The site on bacterial Activator of Hsp90 ATPase 1 family protein poses a mixed chemical problem. Aromatic and aliphatic side chains lie among glutamates and lysines, so a binder must cover greasy surface while accommodating charges that are costly to take out of water.

Target sequence: MKVAEPSRVERSYVQKIDAGPEKVFPLLCPVREAEWVKGWDPYLVLSRSGYAEKDCVFLTGDPQEPVVWVMTELDPVNFRLEIVKVTPGETVGKITIALERTGEDATNARVTYMYTALSGAGEEFVREYTEEFYLEFMQYWEKSLNRFLKTGGT

Starting minibinder, 67 residues: GVQERLDAAAAVIEDPASTRDDYQRAYMKLVRLRREVLESPGDNREHLARIQELKDQLADKPGFGPY

The predicted pose of the binder on its target:
Amino acid sequence: MKVAEPSRVERSYVQKIDAGPEKVFPLLCPVREAEWVKGWDPYLVLSRSGYAEKDCVFLTGDPQEPVVWVMTELDPVNFRLEIVKVTPGETVGKITIALERTGEDATNARVTYMYTALSGAGEEFVREYTEEFYLEFMQYWEKSLNRFLKTGGT
Amino acid sequence: GVQERLDAAAAVIEDPASTRDDYQRAYMKLVRLRREVLESPGDNREHLARIQELKDQLADKPGFGPY
């Protein structure tokens, strides 16, 4: 057994979404994201409801070496979710999203990504997961969701 | 060097086998490259323009978004 200090990064950002959390939260789903994330295409979604649910699993990437996503928490009352993302031999990611109402048609979405490296390739990923990248990534997400909501999503 | 890193990103964009994670990783590398280019002496306008062009192409690829 080897015990070592983790190579790890955590980034957080608060998005401003132009809809109430009751409209936003259902869109944070591996099935529904195909509606507003260009080219989002998990090739398998294991869910009893057919949508996001606690313990649902979805797969992306190379079918011979899948990226595995597990919804470890889904709380539609408090608008919180957590996903563990395993990129085999590279990283374990933990994604947390918490919504807070800021107005009748306004939500703050706190989005936090944490990655822990499993290898040298994972350590390179962690080093490259910079604050500048995270900001651009979060702003792209924010604009995509707001555009969808504005053009008659749900 | 700079040109080799630009060519690597272009290769990811052109490869039909590239995944969403490949596009995201290429984007991350271009963000870092831009910072390094801005911190380097000399005229960097051509490199910055090329970096931005490649970032725009990657952001338009499938799967650049949540997760």

The binder's second helix lies along target F125, F133 and nearby glutamates. Its third helix meets target K38 and Y140, and its C-terminal loop reaches target W40, F58 and W69. Every structure and every effect on binding described here comes from computation, not experiment. Each trial is built on the best design so far, called the parent, and compared with it.

## Trial 1: V31Y

Tighter or looser binding after V31Y? Much looser, by prediction. In the parent, V31 sits in the second helix against target E132 and F133. With tyrosine there, the binder cannot be placed reliably on the target. A plausible inference is that a space suited to compact valine cannot hold a large ring. Valine stays.

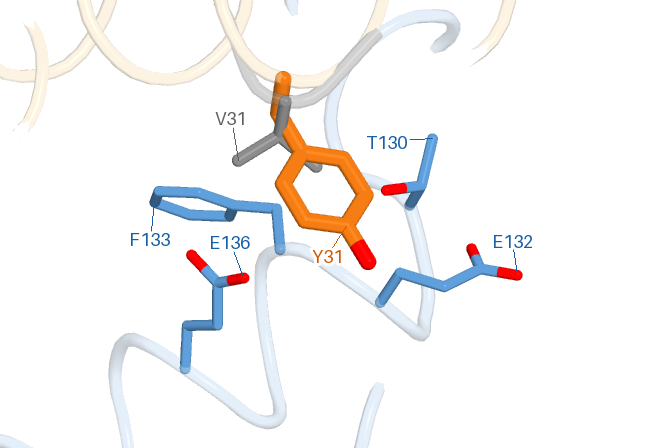
V31Y, with the old side chain in gray, the new one in orange, and target T130, E132, F133 and E136 in blue. Only one of the repeated predictions is pictured each time, with dashes for its possible hydrogen bonds; a bond that most other predictions lack is treated as absent in the text.

## Trial 2: K29Y and R35P

Where does the variant with K29Y and R35P stand relative to the parent? Behind it in predicted binding. In the second helix, binder K29 forms a salt bridge with target E124 and rests against E128, while binder R35 pairs with target E132. The variant has no dependable bound structure. Both substitutions remove a positive charge facing acidic surface, and proline can also disrupt a helix, but their effects cannot be separated. Neither is kept.

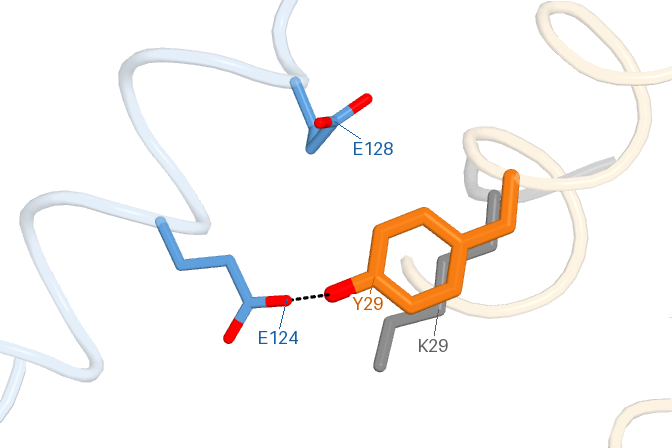
K29Y beside target E124 and E128.

## Trial 3: R25Q

Can I make R25Q without losing binding? Yes, binding is predicted to hold steady. Glutamine at this second-helix position gives up the salt bridge to target E90 but still lies against target F125. The charge pair therefore seems to add little, perhaps because water competes for it. With no gain, the parent keeps arginine.

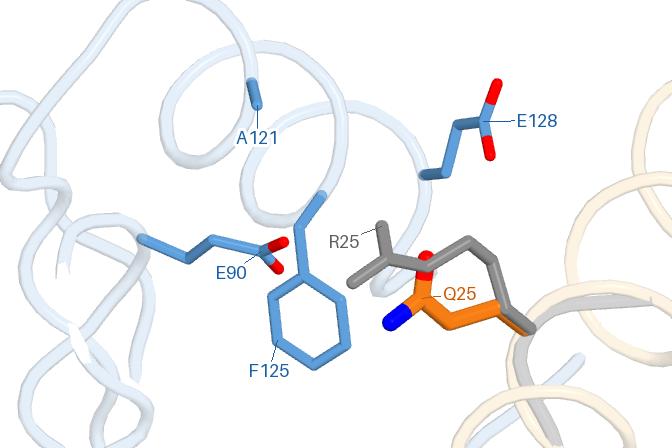
R25Q with target E90, A121, F125 and E128.

## Trial 4: M28Y

Does M28Y tighten or loosen binding? It loosens predicted binding greatly. Binder M28, in the second helix, nestles among target F125, E128, Y129 and F133, whereas the tyrosine variant finds no trustworthy placement. Flexible methionine can probably follow the contours of these rings in a way that a broad, rigid side chain cannot. Methionine stays.

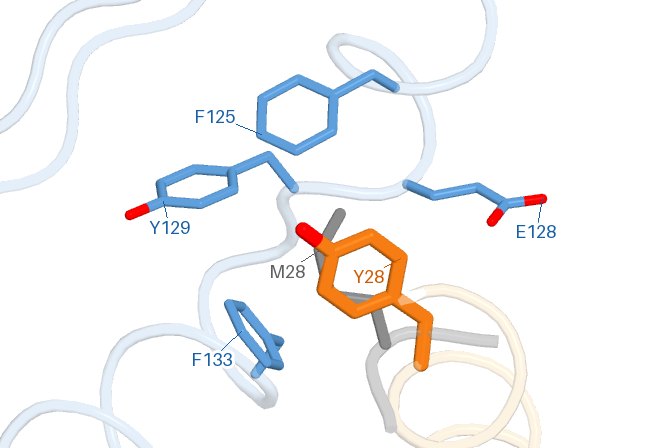
M28Y among target F125, E128, Y129 and F133.

## Trial 5: R20I

How does R20I compare with the parent? It falls behind in computed binding. Binder R20, early in the second helix, lies against target W40 and near the like charge of target K85. Isoleucine keeps the tryptophan contact and removes the apparent repulsion, so the contacts do not explain the loss. Arginine is retained.

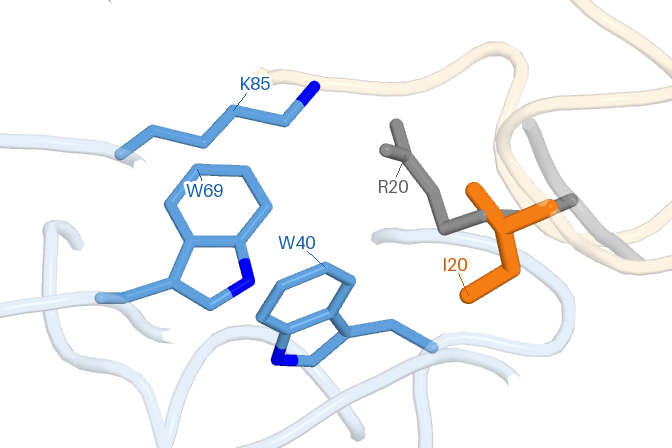
R20I near target W40, W69 and K85.

## Trial 6: P66E

Can I introduce P66E without giving up binding? No, binding is expected to drop. Binder P66, in the terminal loop, touches target W36, V37 and W141, while glutamate meets target W40 and W69 instead. Placing a charge among aromatic rings with no salt bridge is probably costly, and the loop may also miss proline's rigidity. The substitution is dropped.

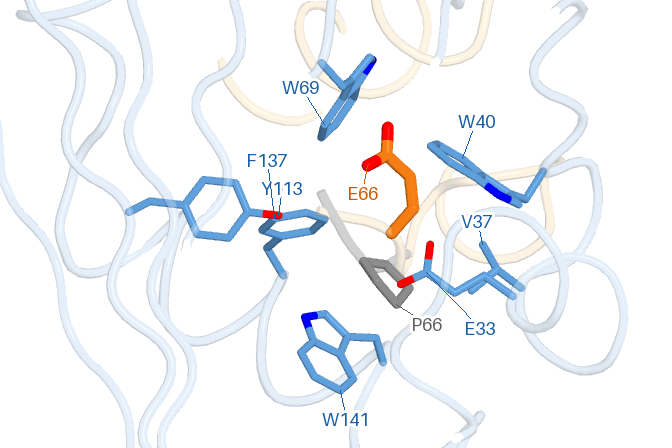
P66E with target E33, V37, W40, W69, Y113, F137 and W141.

## Trial 7: A59W

Tighter or looser after A59W? Looser, as modelled. Binder A59, in the third helix, sits against target Y140 and makes a backbone hydrogen bond to it. Tryptophan contacts target F137 as well as Y140, but loses that bond.

The binder's loop changes too: G63 gains a backbone hydrogen bond with target G39, F64 leaves target Y140, and Y67 loses its backbone bond to target Y113. The bulky ring appears to disturb more than it adds, and alanine stays.

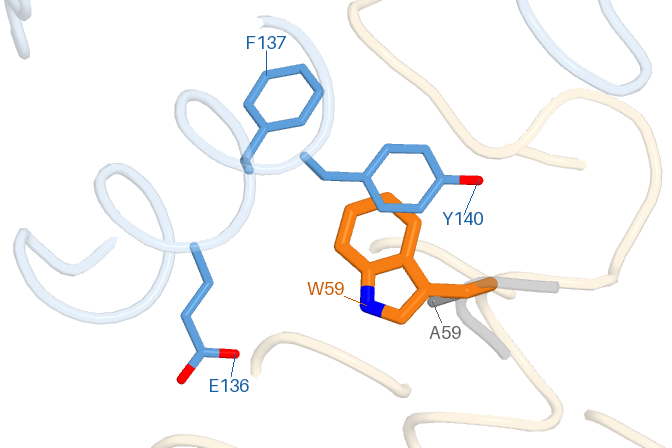
A59W beside target E136, F137 and Y140.

## Trial 8: P62I

Where does P62I stand against the parent? Far ahead in predicted binding. Binder P62, at the end of the third helix, rests on target G39, while isoleucine only grazes target V37, G39 and W40. Elsewhere, binder R20 now reaches target G39 and binder F64 meets target F133.

Isoleucine's own faint contacts hardly explain so large a gain. Replacing proline may instead free the backbone and let the following loop settle better. This variant becomes the parent.

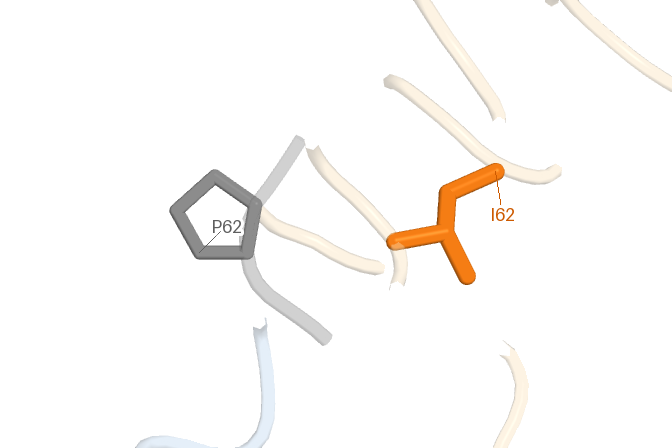
P62I, with the old binder laid onto the new pose and no target residue close enough to draw.

## Trial 9: Y67F

Is Y67F a safe substitution for binding? Yes, binding is predicted to improve. The binder's terminal tyrosine hydrogen-bonds to target E33 and lies against E33, W40, F58, W69 and I83. Phenylalanine loses the hydroxyl but keeps those neighbours and adds target L28, C29 and P30. Its backbone hydrogen bond goes to target E33 in place of Y113.

Binder R20 loses its contact with target G39, and binder D60 no longer presses against target K38. Even so, the plain ring seems to suit this largely nonpolar pocket better. Y67F joins P62I in the parent.

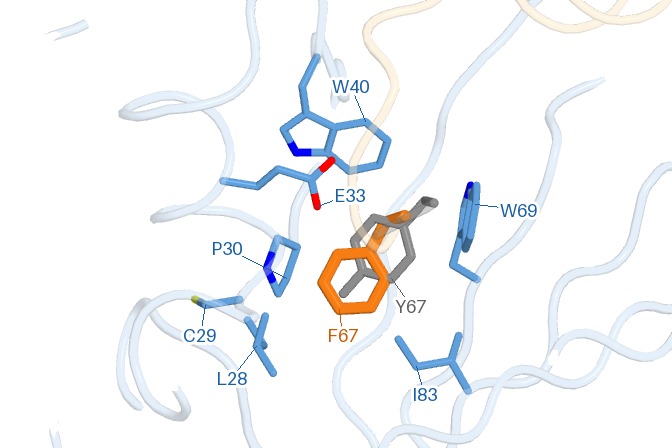
Y67F among target L28, C29, P30, E33, W40, W69 and I83.

## Trial 10: F67K

Is binding tighter or looser with F67K? Far looser, by prediction. Where phenylalanine fills the pocket, lysine makes no lasting contact with the target, and the binder shifts. Binder R20 leaves target W40 and binder P66 leaves target L28 and E33, although binder G63 gains a backbone hydrogen bond with target K38. Despite its glutamate, the pocket apparently favors a nonpolar occupant over a positive charge. Phenylalanine stays.

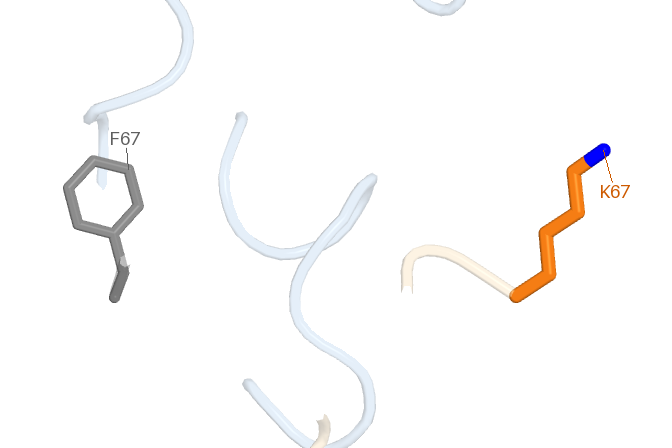
F67K, with the old binder overlaid on the new pose and no target residue near enough to show.

## Trial 11: K29R

Where does K29R fall relative to the parent? Level with it in computed binding. In this parent, K29 on the second helix forms salt bridges with target E124 and E128 and leans on E128. Arginine does the same, suggesting that either long, positive side chain serves. The parent is unchanged.

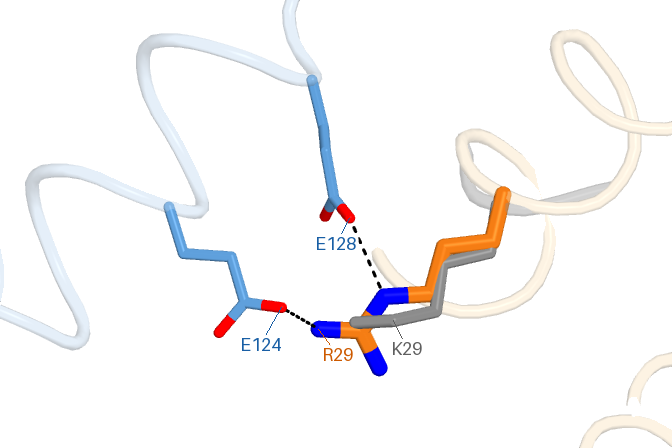
K29R facing target E124 and E128.

## Trial 12: F67I

Can I use F67I without sacrificing binding? No, predicted binding drops. Isoleucine remains in the pocket and keeps the backbone hydrogen bond to target E33, but no longer reaches target L28 or P30. Binder D60 settles back against target K38. A smaller, branched side chain probably fills the space less fully than a flat ring, though its nonpolar character may explain why it costs less than lysine. F67 is retained.

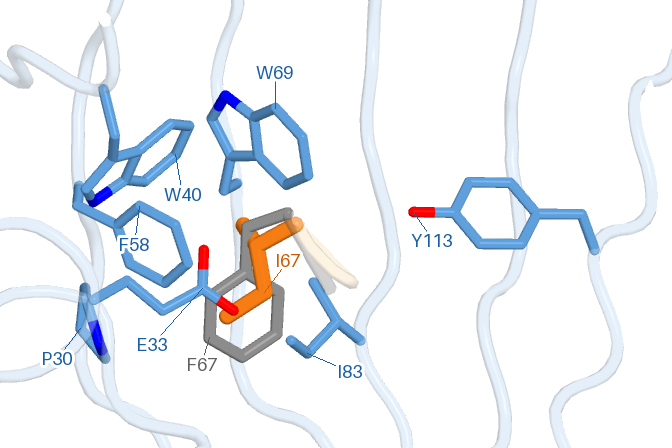
F67I with target P30, E33, W40, F58, W69, I83 and Y113.

## Trial 13: G65L

Tighter or looser binding with G65L? Much looser, as modelled. Binder G65, in the loop, only brushes target E33, V37, Y113, F137 and W141. Leucine presses against target E33, W36 and W141, but neighbouring binder P66 loses target L28 and E33. Farther away, binder K29 loses its salt bridge to target E124, while binder R32 gains one to target E128.

Glycine's small size or backbone freedom may be what lets the loop seat properly. It stays.

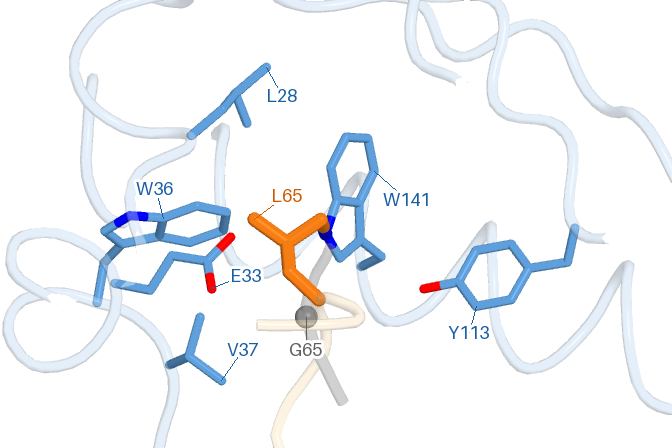
G65L among target L28, E33, W36, V37, Y113 and W141.

## Trial 14: P66W

How does P66W stand against the parent? Behind it in predicted binding. Binder P66 now contacts target L28, E33, W36 and W141, with a backbone hydrogen bond to target Y113. Tryptophan keeps target L28 and E33, hydrogen-bonds to the latter, and reaches target W40, W69, L81, I83 and I97.

Binder F67 takes over the bond to target Y113 but loses target L28, C29 and P30. The two rings seem to compete for one pocket. Proline is kept.

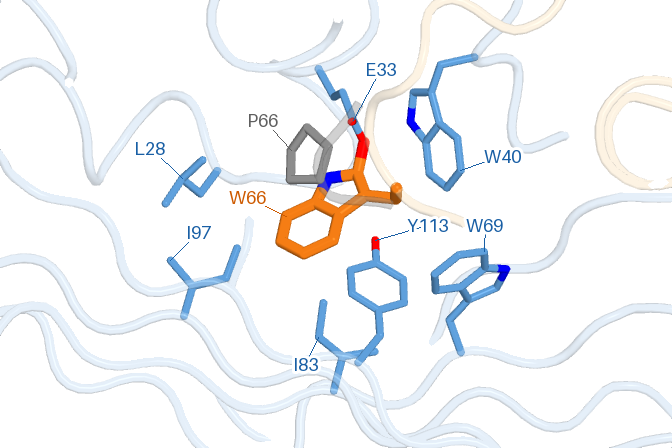
P66W with target L28, E33, W40, W69, I83, I97 and Y113.

## Trial 15: L6I and V37L

Can I make L6I and V37L together without losing binding? Yes, binding is expected to stay about the same. These binder positions, in the first and second helices, make no persistent target contact before or after. Conservative changes away from the interface appear to be tolerated here, but neither is carried forward.

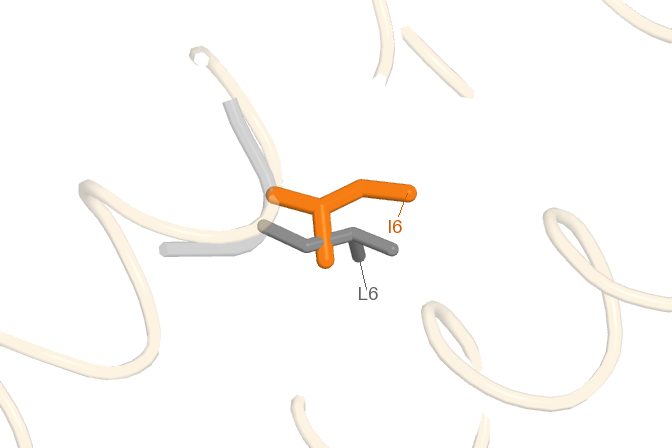
L6I, with no target residue close enough to draw.

## Trial 16: D22Q and R32V

Tighter or looser after D22Q and R32V? Tighter, by prediction. Both lie in the binder's second helix, and neither original residue holds a steady contact with the target. Q22 makes none either, but V32 rests against target E128, and binder R25 gains a salt bridge to target E124. The new packing and charge pairing may help, although neither substitution can be credited alone. Both are kept.

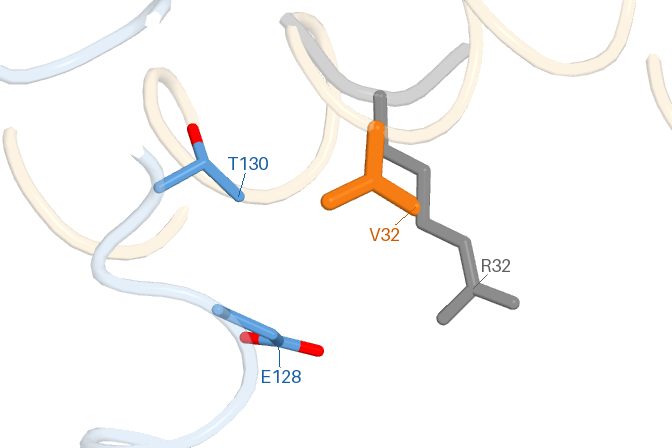
R32V near target E128 and T130.

## What this target wants

The best design carries D22Q, R32V, P62I and Y67F. It is predicted to bind far better than the start, and its interface is modelled with confidence.

Final sequence: GVQERLDAAAAVIEDPASTRDQYQRAYMKLVVLRREVLESPGDNREHLARIQELKDQLADKIGFGPF

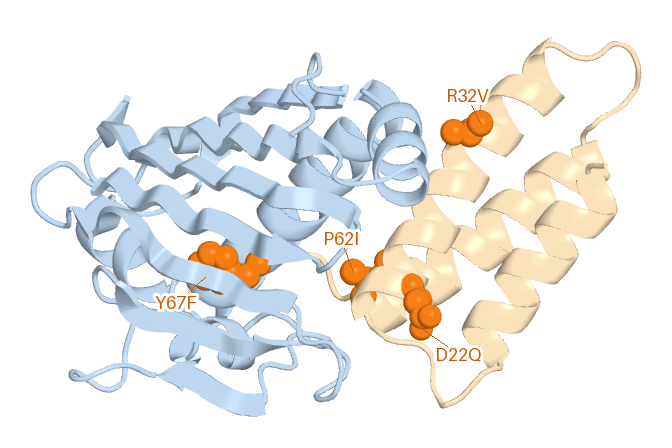
The final complex, with the target in pale blue, the binder in pale orange, and side chains that differ from the start as orange spheres.

Along the binder's second helix, the predictions favor flexible M28 and compact V31, which join Q24 and Y27 around target F133. Complementary charges border this patch: binder R25, K29, R35 and K55 meet target glutamates, while binder D21 and D60 meet target lysines. Position 29 accepts arginine, and position 25 tolerates glutamine in the starting design. Arginine is preferred to isoleucine at 20, and Q22 and V32 are favored as a pair.

Toward the binder's C terminus, the predictions favor small alanine at 59 against target Y140, isoleucine over proline at 62, glycine at 65 and proline at 66. This arrangement lays binder F64 against target F133, F137 and Y140, and delivers residue 67 to the pocket around target W40, F58, W69 and I83, where phenylalanine is the best occupant tried.

The predictions argue against bulky replacements at binder positions 28, 31, 59, 65 and 66, against glutamate at 66 or lysine at 67, and against combining K29Y with R35P. A larger side chain can gain contacts of its own while costing its neighbours theirs, so judge each substitution across the whole interface.